The target is the lysozyme inhibitor LprI-like N-terminal domain-containing protein from Acetobacter okinawensis.

Target sequence: MSTGDAAQGVNYAMIACMTHEDTQQDKQLNQAYKATMSRLGPAQKTALRESERAWIKNRSAPCDKKLAGEDGQMAQVDAAGCHLDETINRIIFIENYK

Starting antibody Fv (VH and VL, each numbered sequentially): VH: EVQLVESGPGLVKPSETLSLTCTVSRFSIDDYSWTWIRQPPGKGLEWIGGIFGKDYTEYSSWAKSRVTISVDTSKNQFSLKLSSVTAADTAVYYCARRSVLPSLSDENGLLWGQGTLVTVSS VL: DIQMTQSPSSLSASVGDRVTITCQSIKSSIALRLGWYQQKPGKAPKLLIYEASRLQSGVPSRFSGSGSGTDFTLTISSLQPEDFATYYCAGHRFDPLRVTFGQGTKVEIK

Predicted structure:
Amino acid sequence: MSTGDAAQGVNYAMIACMTHEDTQQDKQLNQAYKATMSRLGPAQKTALRESERAWIKNRSAPCDKKLAGEDGQMAQVDAAGCHLDETINRIIFIENYK
Amino acid sequence: EVQLVESGPGLVKPSETLSLTCTVSRFSIDDYSWTWIRQPPGKGLEWIGGIFGKDYTEYSSWAKSRVTISVDTSKNQFSLKLSSVTAADTAVYYCARRSVLPSLSDENGLLWGQGTLVTVSS
Amino acid sequence: DIQMTQSPSSLSASVGDRVTITCQSIKSSIALRLGWYQQKPGKAPKLLIYEASRLQSGVPSRFSGSGSGTDFTLTISSLQPEDFATYYCAGHRFDPLRVTFGQGTKVEIK
Repeated sequence: MSTGDAAQGVNYAMIACMTHEDTQQDKQLNQAYKATMSRLGPAQKTALRESERAWIKNRSAPCDKKLAGEDGQMAQVDAAGCHLDETINRIIFIENYK
Repeated sequence: EVQLVESGPGLVKPSETLSLTCTVSRFSIDDYSWTWIRQPPGKGLEWIGGIFGKDYTEYSSWAKSRVTISVDTSKNQFSLKLSSVTAADTAVYYCARRSVLPSLSDENGLLWGQGTLVTVSS
Repeated sequence: DIQMTQSPSSLSASVGDRVTITCQSIKSSIALRLGWYQQKPGKAPKLLIYEASRLQSGVPSRFSGSGSGTDFTLTISSLQPEDFATYYCAGHRFDPLRVTFGQGTKVEIK
């Protein structure tokens, strides 16, 4: 509801760009998970699966906190960037999983 | 070819609990997130809630107080319980696969069951 | 707390017409991944477009999607008799579970 002025167009574009990039990184995350799972033994597969469930459950809360008490589109940009960083960091974690 | 099948009573009395099960074929329930969606006759689609694993659930705001979604891994099933039903809960209920582990990717969107009509009537 | 508003709620058009349906997020919707679904009577919805603009495999190329951020459009470039259906947009944020649907747009062939 807190939209509708000219400044909204700039922040809208930034959110769209980050959403697109996050979608691309999400595909890389899925590829990394599949590749990593293929090289792991049964115990490691179970551990990674459990770790990923926990990550998915907990990934949004820190980023969505950036929206608390804020109605502006810049808070939304910051939250979107936070989510993108979470995705990228998770890819690195999965690729290096032992 | 159809990988998700809803089952349960088609008729539920007011104030009772609506209970449905979705049986999943060809996919391990542990590898995806799952959702329930309903559609009252002549109306639009309404997300009810979803589940990922055994202990991560989210519900729409209207559903939080009345809905429980759960998983039975041994049967590769997930379920919906909606308590204290009224005529407003009459709808076609769909189960669906939401996301691939490990992320939010939905390249193929929701994979829908066939839907089952549940009527709430005295 | 995403809310999606579709417009129009219904339309009537002739075979061959270009049809445009819009979908707008009206809450602090961020990082929205948007899909378009077609639903025929008695059937489950069928995915047409994902990630706002990507055509699902097996869907005719007359369907296209555009838009980003909070404003999205589904276009049918040349309406066919089999396109009589109700169309829904569906939005996702970073939440792995939540899906929000628009109210639907019923497309009738004159």

All structures and outcomes here come from comparing computer predictions, and none is measured.

Where does VH D55→G / VH L104→Y / VL R93→V stand relative to the starting design? VH D55 and VL R93 form salt bridges with target K57 and D64, while VH L104 has no steady contact.

Prediction: Behind it, with no reliable pose. Removing two charge pairs may contribute, but the three substitutions cannot be judged separately.

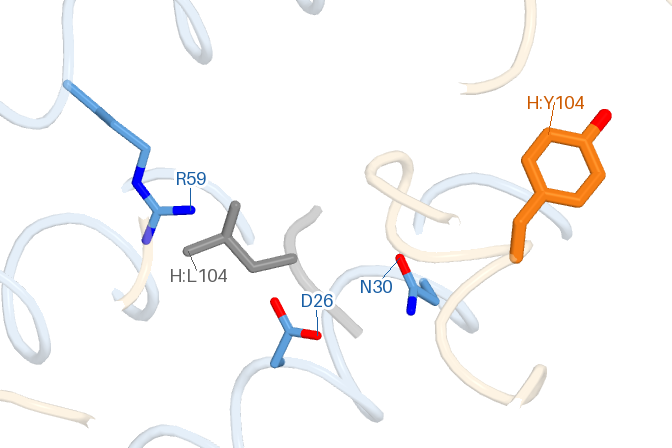
VH L104→Y is overlaid on the earlier pose near target D26, N30 and R59, with the old side chain gray, the new one orange and target residues blue. These views use one predicted model apiece and draw its polar contacts as dashes; only those that persist from model to model count as bonds in the text.

For binding, is VL S29→W / R33→Y / E51→L an upgrade or a downgrade? In CDR-L1, S29 and R33 graze target Q76 and D26. In CDR-L2, E51 rests on target T23 and pairs with K27.

Prediction: A downgrade. The model cannot place this design confidently. Leucine cannot keep the salt bridge, and tryptophan may be too bulky.

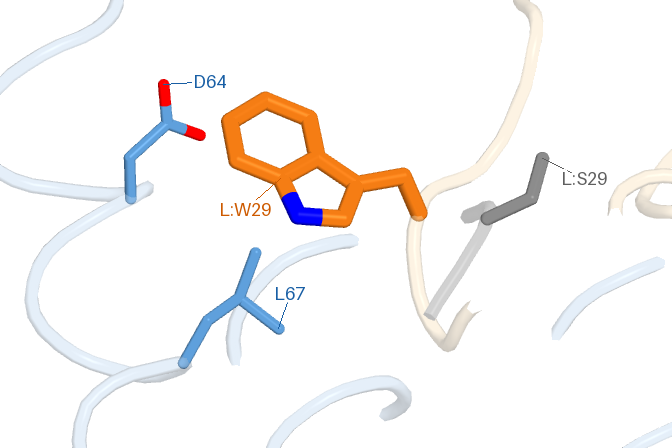
VL S29→W is shown with target D64 and L67.

Does the antibody attach better after VL R33→Y alone, which replaces the arginine brushing target D26?

Prediction: No, about as before. Tyrosine lies against target T23, D26 and K27 and hydrogen-bonds to D26, to no net benefit. The previous design's loss therefore probably involves its other substitutions. The starting design stays.

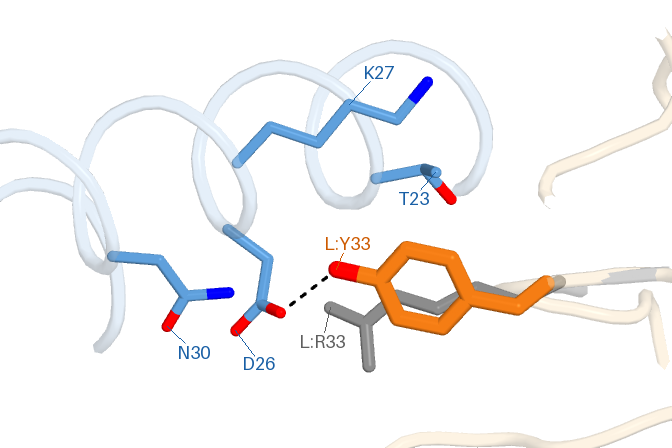
VL R33→Y is shown with target T23, D26, K27 and N30.

Does VH D31→K / F52→V favour binding or disfavour it? D31 in CDR-H1 pairs with target R49, and F52 in CDR-H2 covers target R53 and I56.

Prediction: It strongly disfavours it, and no dependable pose emerges. Lysine brings positive charge toward the target's arginines, while valine offers less surface than the ring. Either could be responsible.

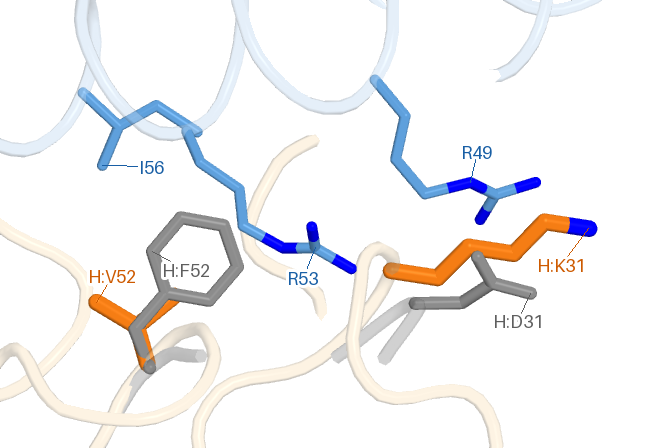
VH F52→V and D31→K are overlaid on the earlier pose near target R49, R53 and I56.

How does VH P102→L compare with the best design so far? This CDR-H3 proline sits against target N30 and Y33.

Prediction: Level with it. Leucine reaches target Y33, E52 and R53, VH L101 gains target L29 and W55, and VH L104 gains K34. VL R93 loses its salt bridge, however, which may offset the extra packing.

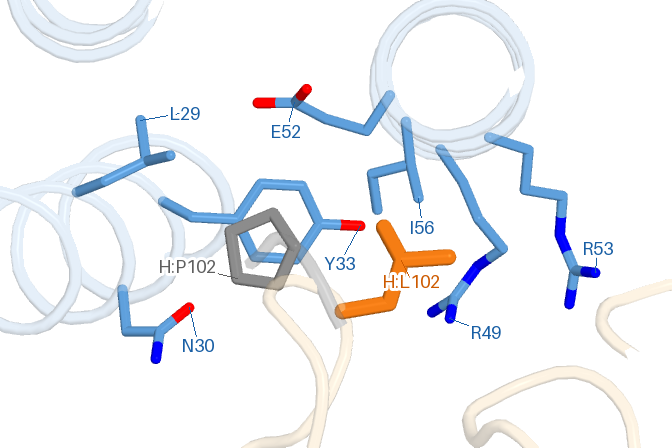
VH P102→L is shown with target N30, Y33, E52 and R53 among others.

Is VH D31→M / VH P102→R / VL L32→T a step up or down? VH D31 pairs with target R49, VH P102 meets N30 and Y33, and VL L32 skims T19.

Prediction: Neither; a sideways move, in a shifted pose. VH M31 lies along target Y33, R49, E52 and R53, while VL T32 has no steady contact. Salt bridges appear to be traded: VH R102 gains target D26 and VH D30 gains R49, but VH D55 loses K57.

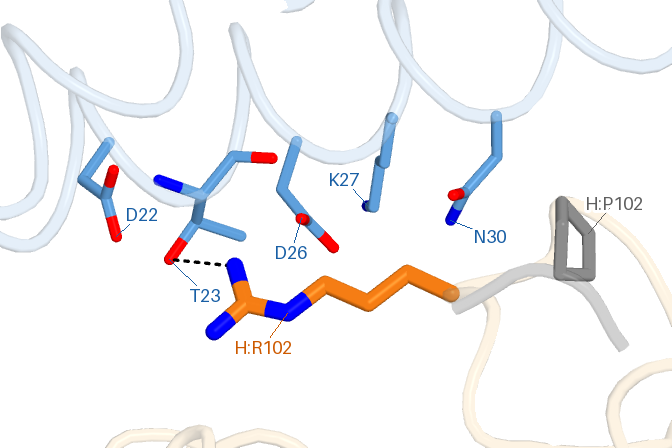
VH P102→R is shown with target D26 and its neighbours D22, T23, K27 and N30.

Does the antibody hold on better after VH D30→S / VL L32→A? VH D30 hydrogen-bonds through its backbone to target R53, and VL L32 lightly touches T19.

Prediction: No, much the same. Serine keeps the backbone bond and adds another to target R53, though VH F52 loses touch with that arginine. Alanine only grazes target T23. Neither original side chain seems essential.

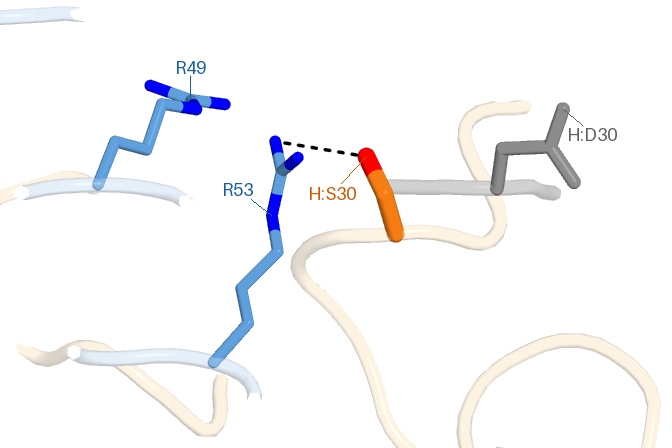
VH D30→S is shown with target R49 and R53.

Does VH D31→E / Y56→W / P102→V help or hinder binding? The original residues contact target R49, K57, and N30 with Y33, respectively.

Prediction: Neither, it seems. Glutamate preserves the salt bridge and tryptophan spreads onto target I56, but valine scarcely reaches N30 and VH D55 loses its pairing with K57. Gains and losses may cancel.

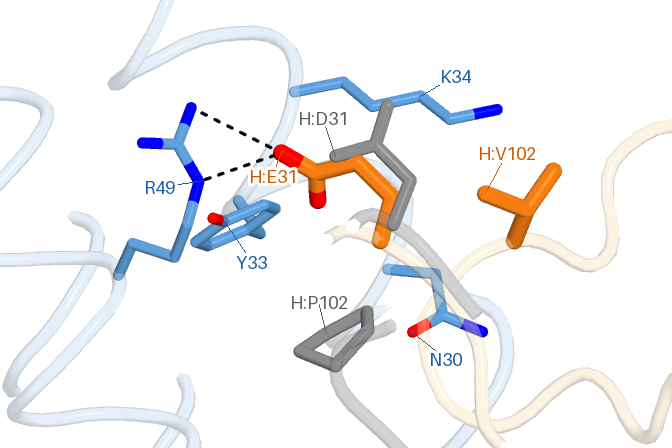
VH P102→V and D31→E are shown with target N30, Y33, K34 and R49.

Where does VH D30→E / G53→K stand against the best design so far, still the starting one? D30 has its backbone bond to target R53, which G53 in CDR-H2 just brushes.

Prediction: Far behind, without a credible pose. A long, positive lysine could crowd and repel the target arginine, although the glutamate may share the blame.

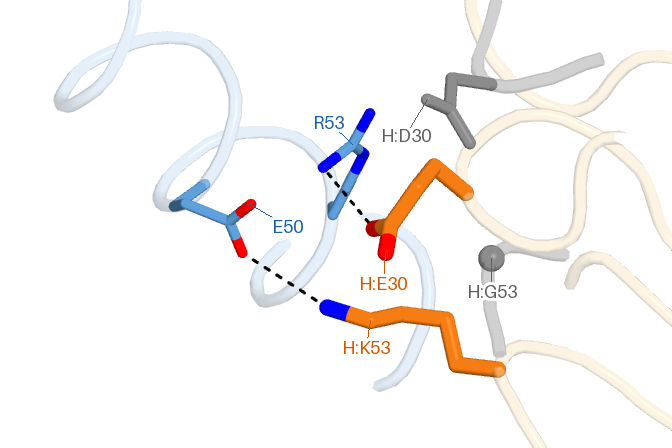
VH D30→E and G53→K are shown with target E50 and R53.

Is VL A31→P an upgrade or a downgrade? This CDR-L1 alanine rests on target T19.

Prediction: An upgrade, and it is carried forward. Proline only grazes target T19 and VL R93 loses its bridge to D64, so the contacts do not explain the gain. Proline may stiffen the loop in a useful shape.

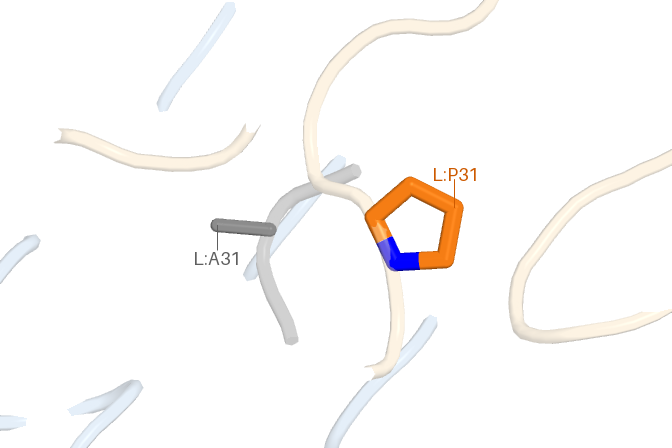
VL A31→P is shown with no target residue close enough to draw.

Does the antibody attach better after VH Y56→H / L101→H / P102→I? In the best design so far, Y56 lies on target K57, L101 on E52 and I56, and P102 on L29, N30, Y33 and E52.

Prediction: Yes, it attaches better, and all three are kept. VH H56 stays on target K57. VH H101 nestles among target L29, N30, Y33, E52, W55 and I56 and hydrogen-bonds to E52, while VH I102 covers Y33, E52, R53 and I56. VH V100 and L104 also gain contacts. A compact ring that can hydrogen-bond plausibly suits this partly polar site, though no substitution earns the credit alone.

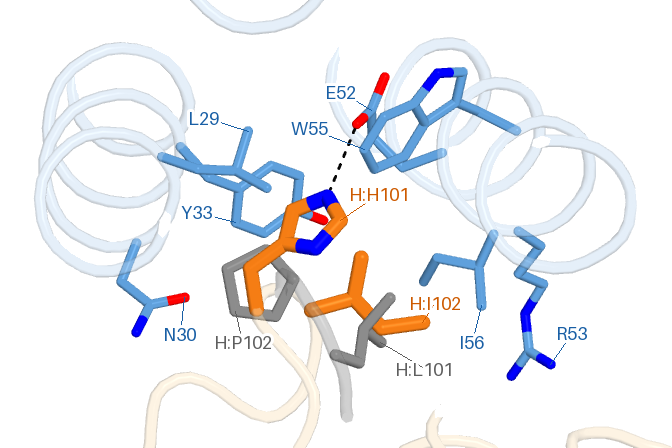
VH L101→H and P102→I are shown with target L29, N30, Y33, E52, R53, W55 and I56.

Does VH D30→Q / D55→N / I102→T favour binding or disfavour it? D30 contacts target R53, D55 pairs with K57, and I102 covers Y33, E52, R53 and I56.

Prediction: It disfavours it heavily. The pose shifts, glutamine hydrogen-bonds to target R53, asparagine hardly reaches K57, and threonine trades broad packing for a hydrogen bond to N30. VH H101 also loses target Y33 and W55. Loosened CDR-H3 packing is a likely cause, perhaps compounded by the lost charges.

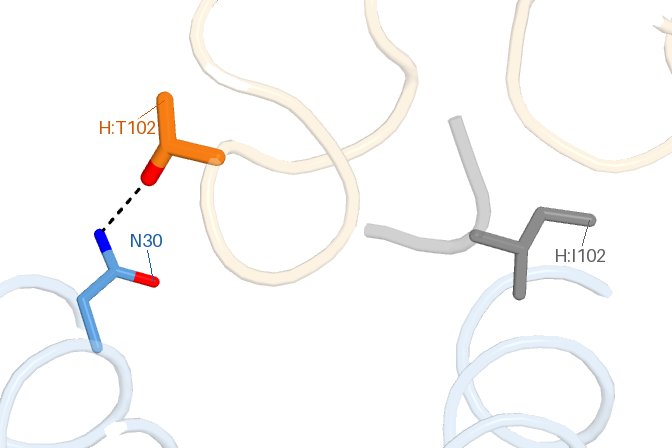
VH I102→T is shown with target N30.

Where does VH H101→Y / VL R33→K / VL E51→H rank against the best design so far? VH H101 fills the site around target E52 and W55, VL R33 now pairs with D22, and VL E51 with K27.

Prediction: Far behind it. Tyrosine merely skims target Y33, suggesting it is too large for the site. Both VL salt bridges vanish, leaving those positions touching only target T23, and the VH bridges to R53 and K57 go too. The cost cannot be assigned to one substitution.

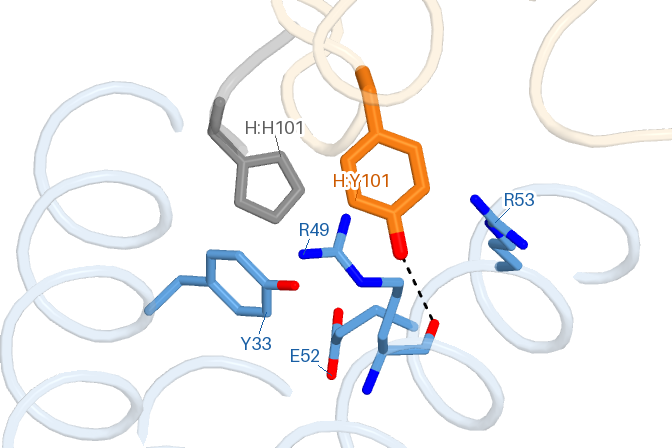
VH H101→Y is shown with target Y33, R49, E52 and R53.

Is VL S28→I a step up or down? This CDR-L1 serine hydrogen-bonds to target Q76 through both backbone and side chain.

Prediction: A large step down. Isoleucine keeps the backbone bond and touches target I15, but has no hydroxyl for the other bond. A small polar residue seems to suit this spot better.

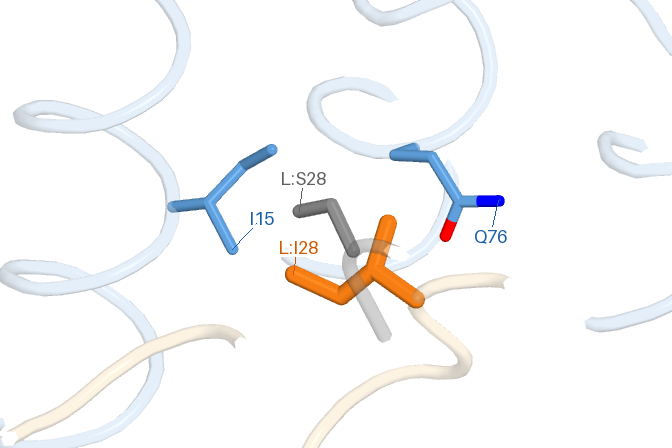
VL S28→I is shown with target I15 and Q76.

Does the antibody attach better after VH S33→A / VL D95→N? VH S33 in CDR-H1 has no steady contact, and VL D95 in CDR-L3 grazes target S60.

Prediction: Yes, and both are kept. Their own contacts are unchanged, while VH D31 loses target R49 and VL P96 loses I56. The contacts leave the gain unexplained; loop shape or the removed negative charge might matter.

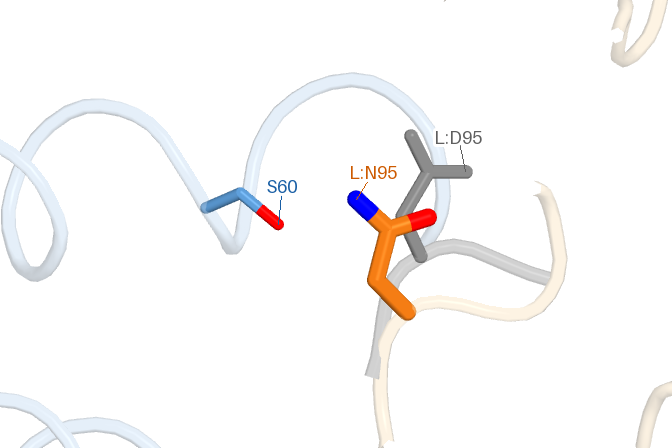
VL D95→N is shown with target S60.

The best design overall carries VH S33→A / Y56→H / L101→H / P102→I and VL A31→P / D95→N. It is predicted to bind far better than the starting design, with a confidently modelled interface.

Final sequence: VH: EVQLVESGPGLVKPSETLSLTCTVSRFSIDDYAWTWIRQPPGKGLEWIGGIFGKDHTEYSSWAKSRVTISVDTSKNQFSLKLSSVTAADTAVYYCARRSVHISLSDENGLLWGQGTLVTVSS VL: DIQMTQSPSSLSASVGDRVTITCQSIKSSIPLRLGWYQQKPGKAPKLLIYEASRLQSGVPSRFSGSGSGTDFTLTISSLQPEDFATYYCAGHRFNPLRVTFGQGTKVEIK

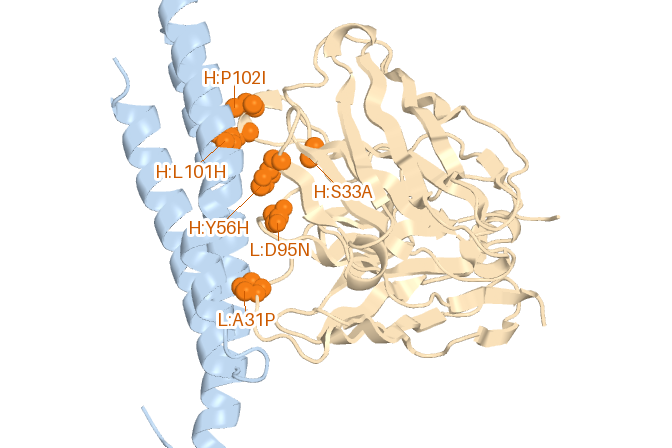
The final complex is shown with the target pale blue, the antibody pale orange and the substituted side chains as orange spheres.

What does this target want from a binder? The predictions favour close CDR-H3 packing on the target's helical patch of L29, Y33, E52, W55 and I56, with histidine at VH 101 and hydrophobic isoleucine at VH 102. Aromatic VH F52 covers target R53, I56 and K57 alongside. Around this centre, acidic VH D31, VH D55 and VL E51 meet target R53, K57 and K27, and basic VL R33 meets D22 and D26, though some of these pairs can be traded. CDR-L1 does best with serine at VL 28 and proline at VL 31, which in the final model rests on target M18, T19 and A80.

The clearest thing to avoid is isoleucine at VL 28. On the evidence of combined substitutions only, the predictions also discourage lysine near target R49 and R53, tyrosine at VH 101, threonine at VH 102, and removing several salt bridges at once.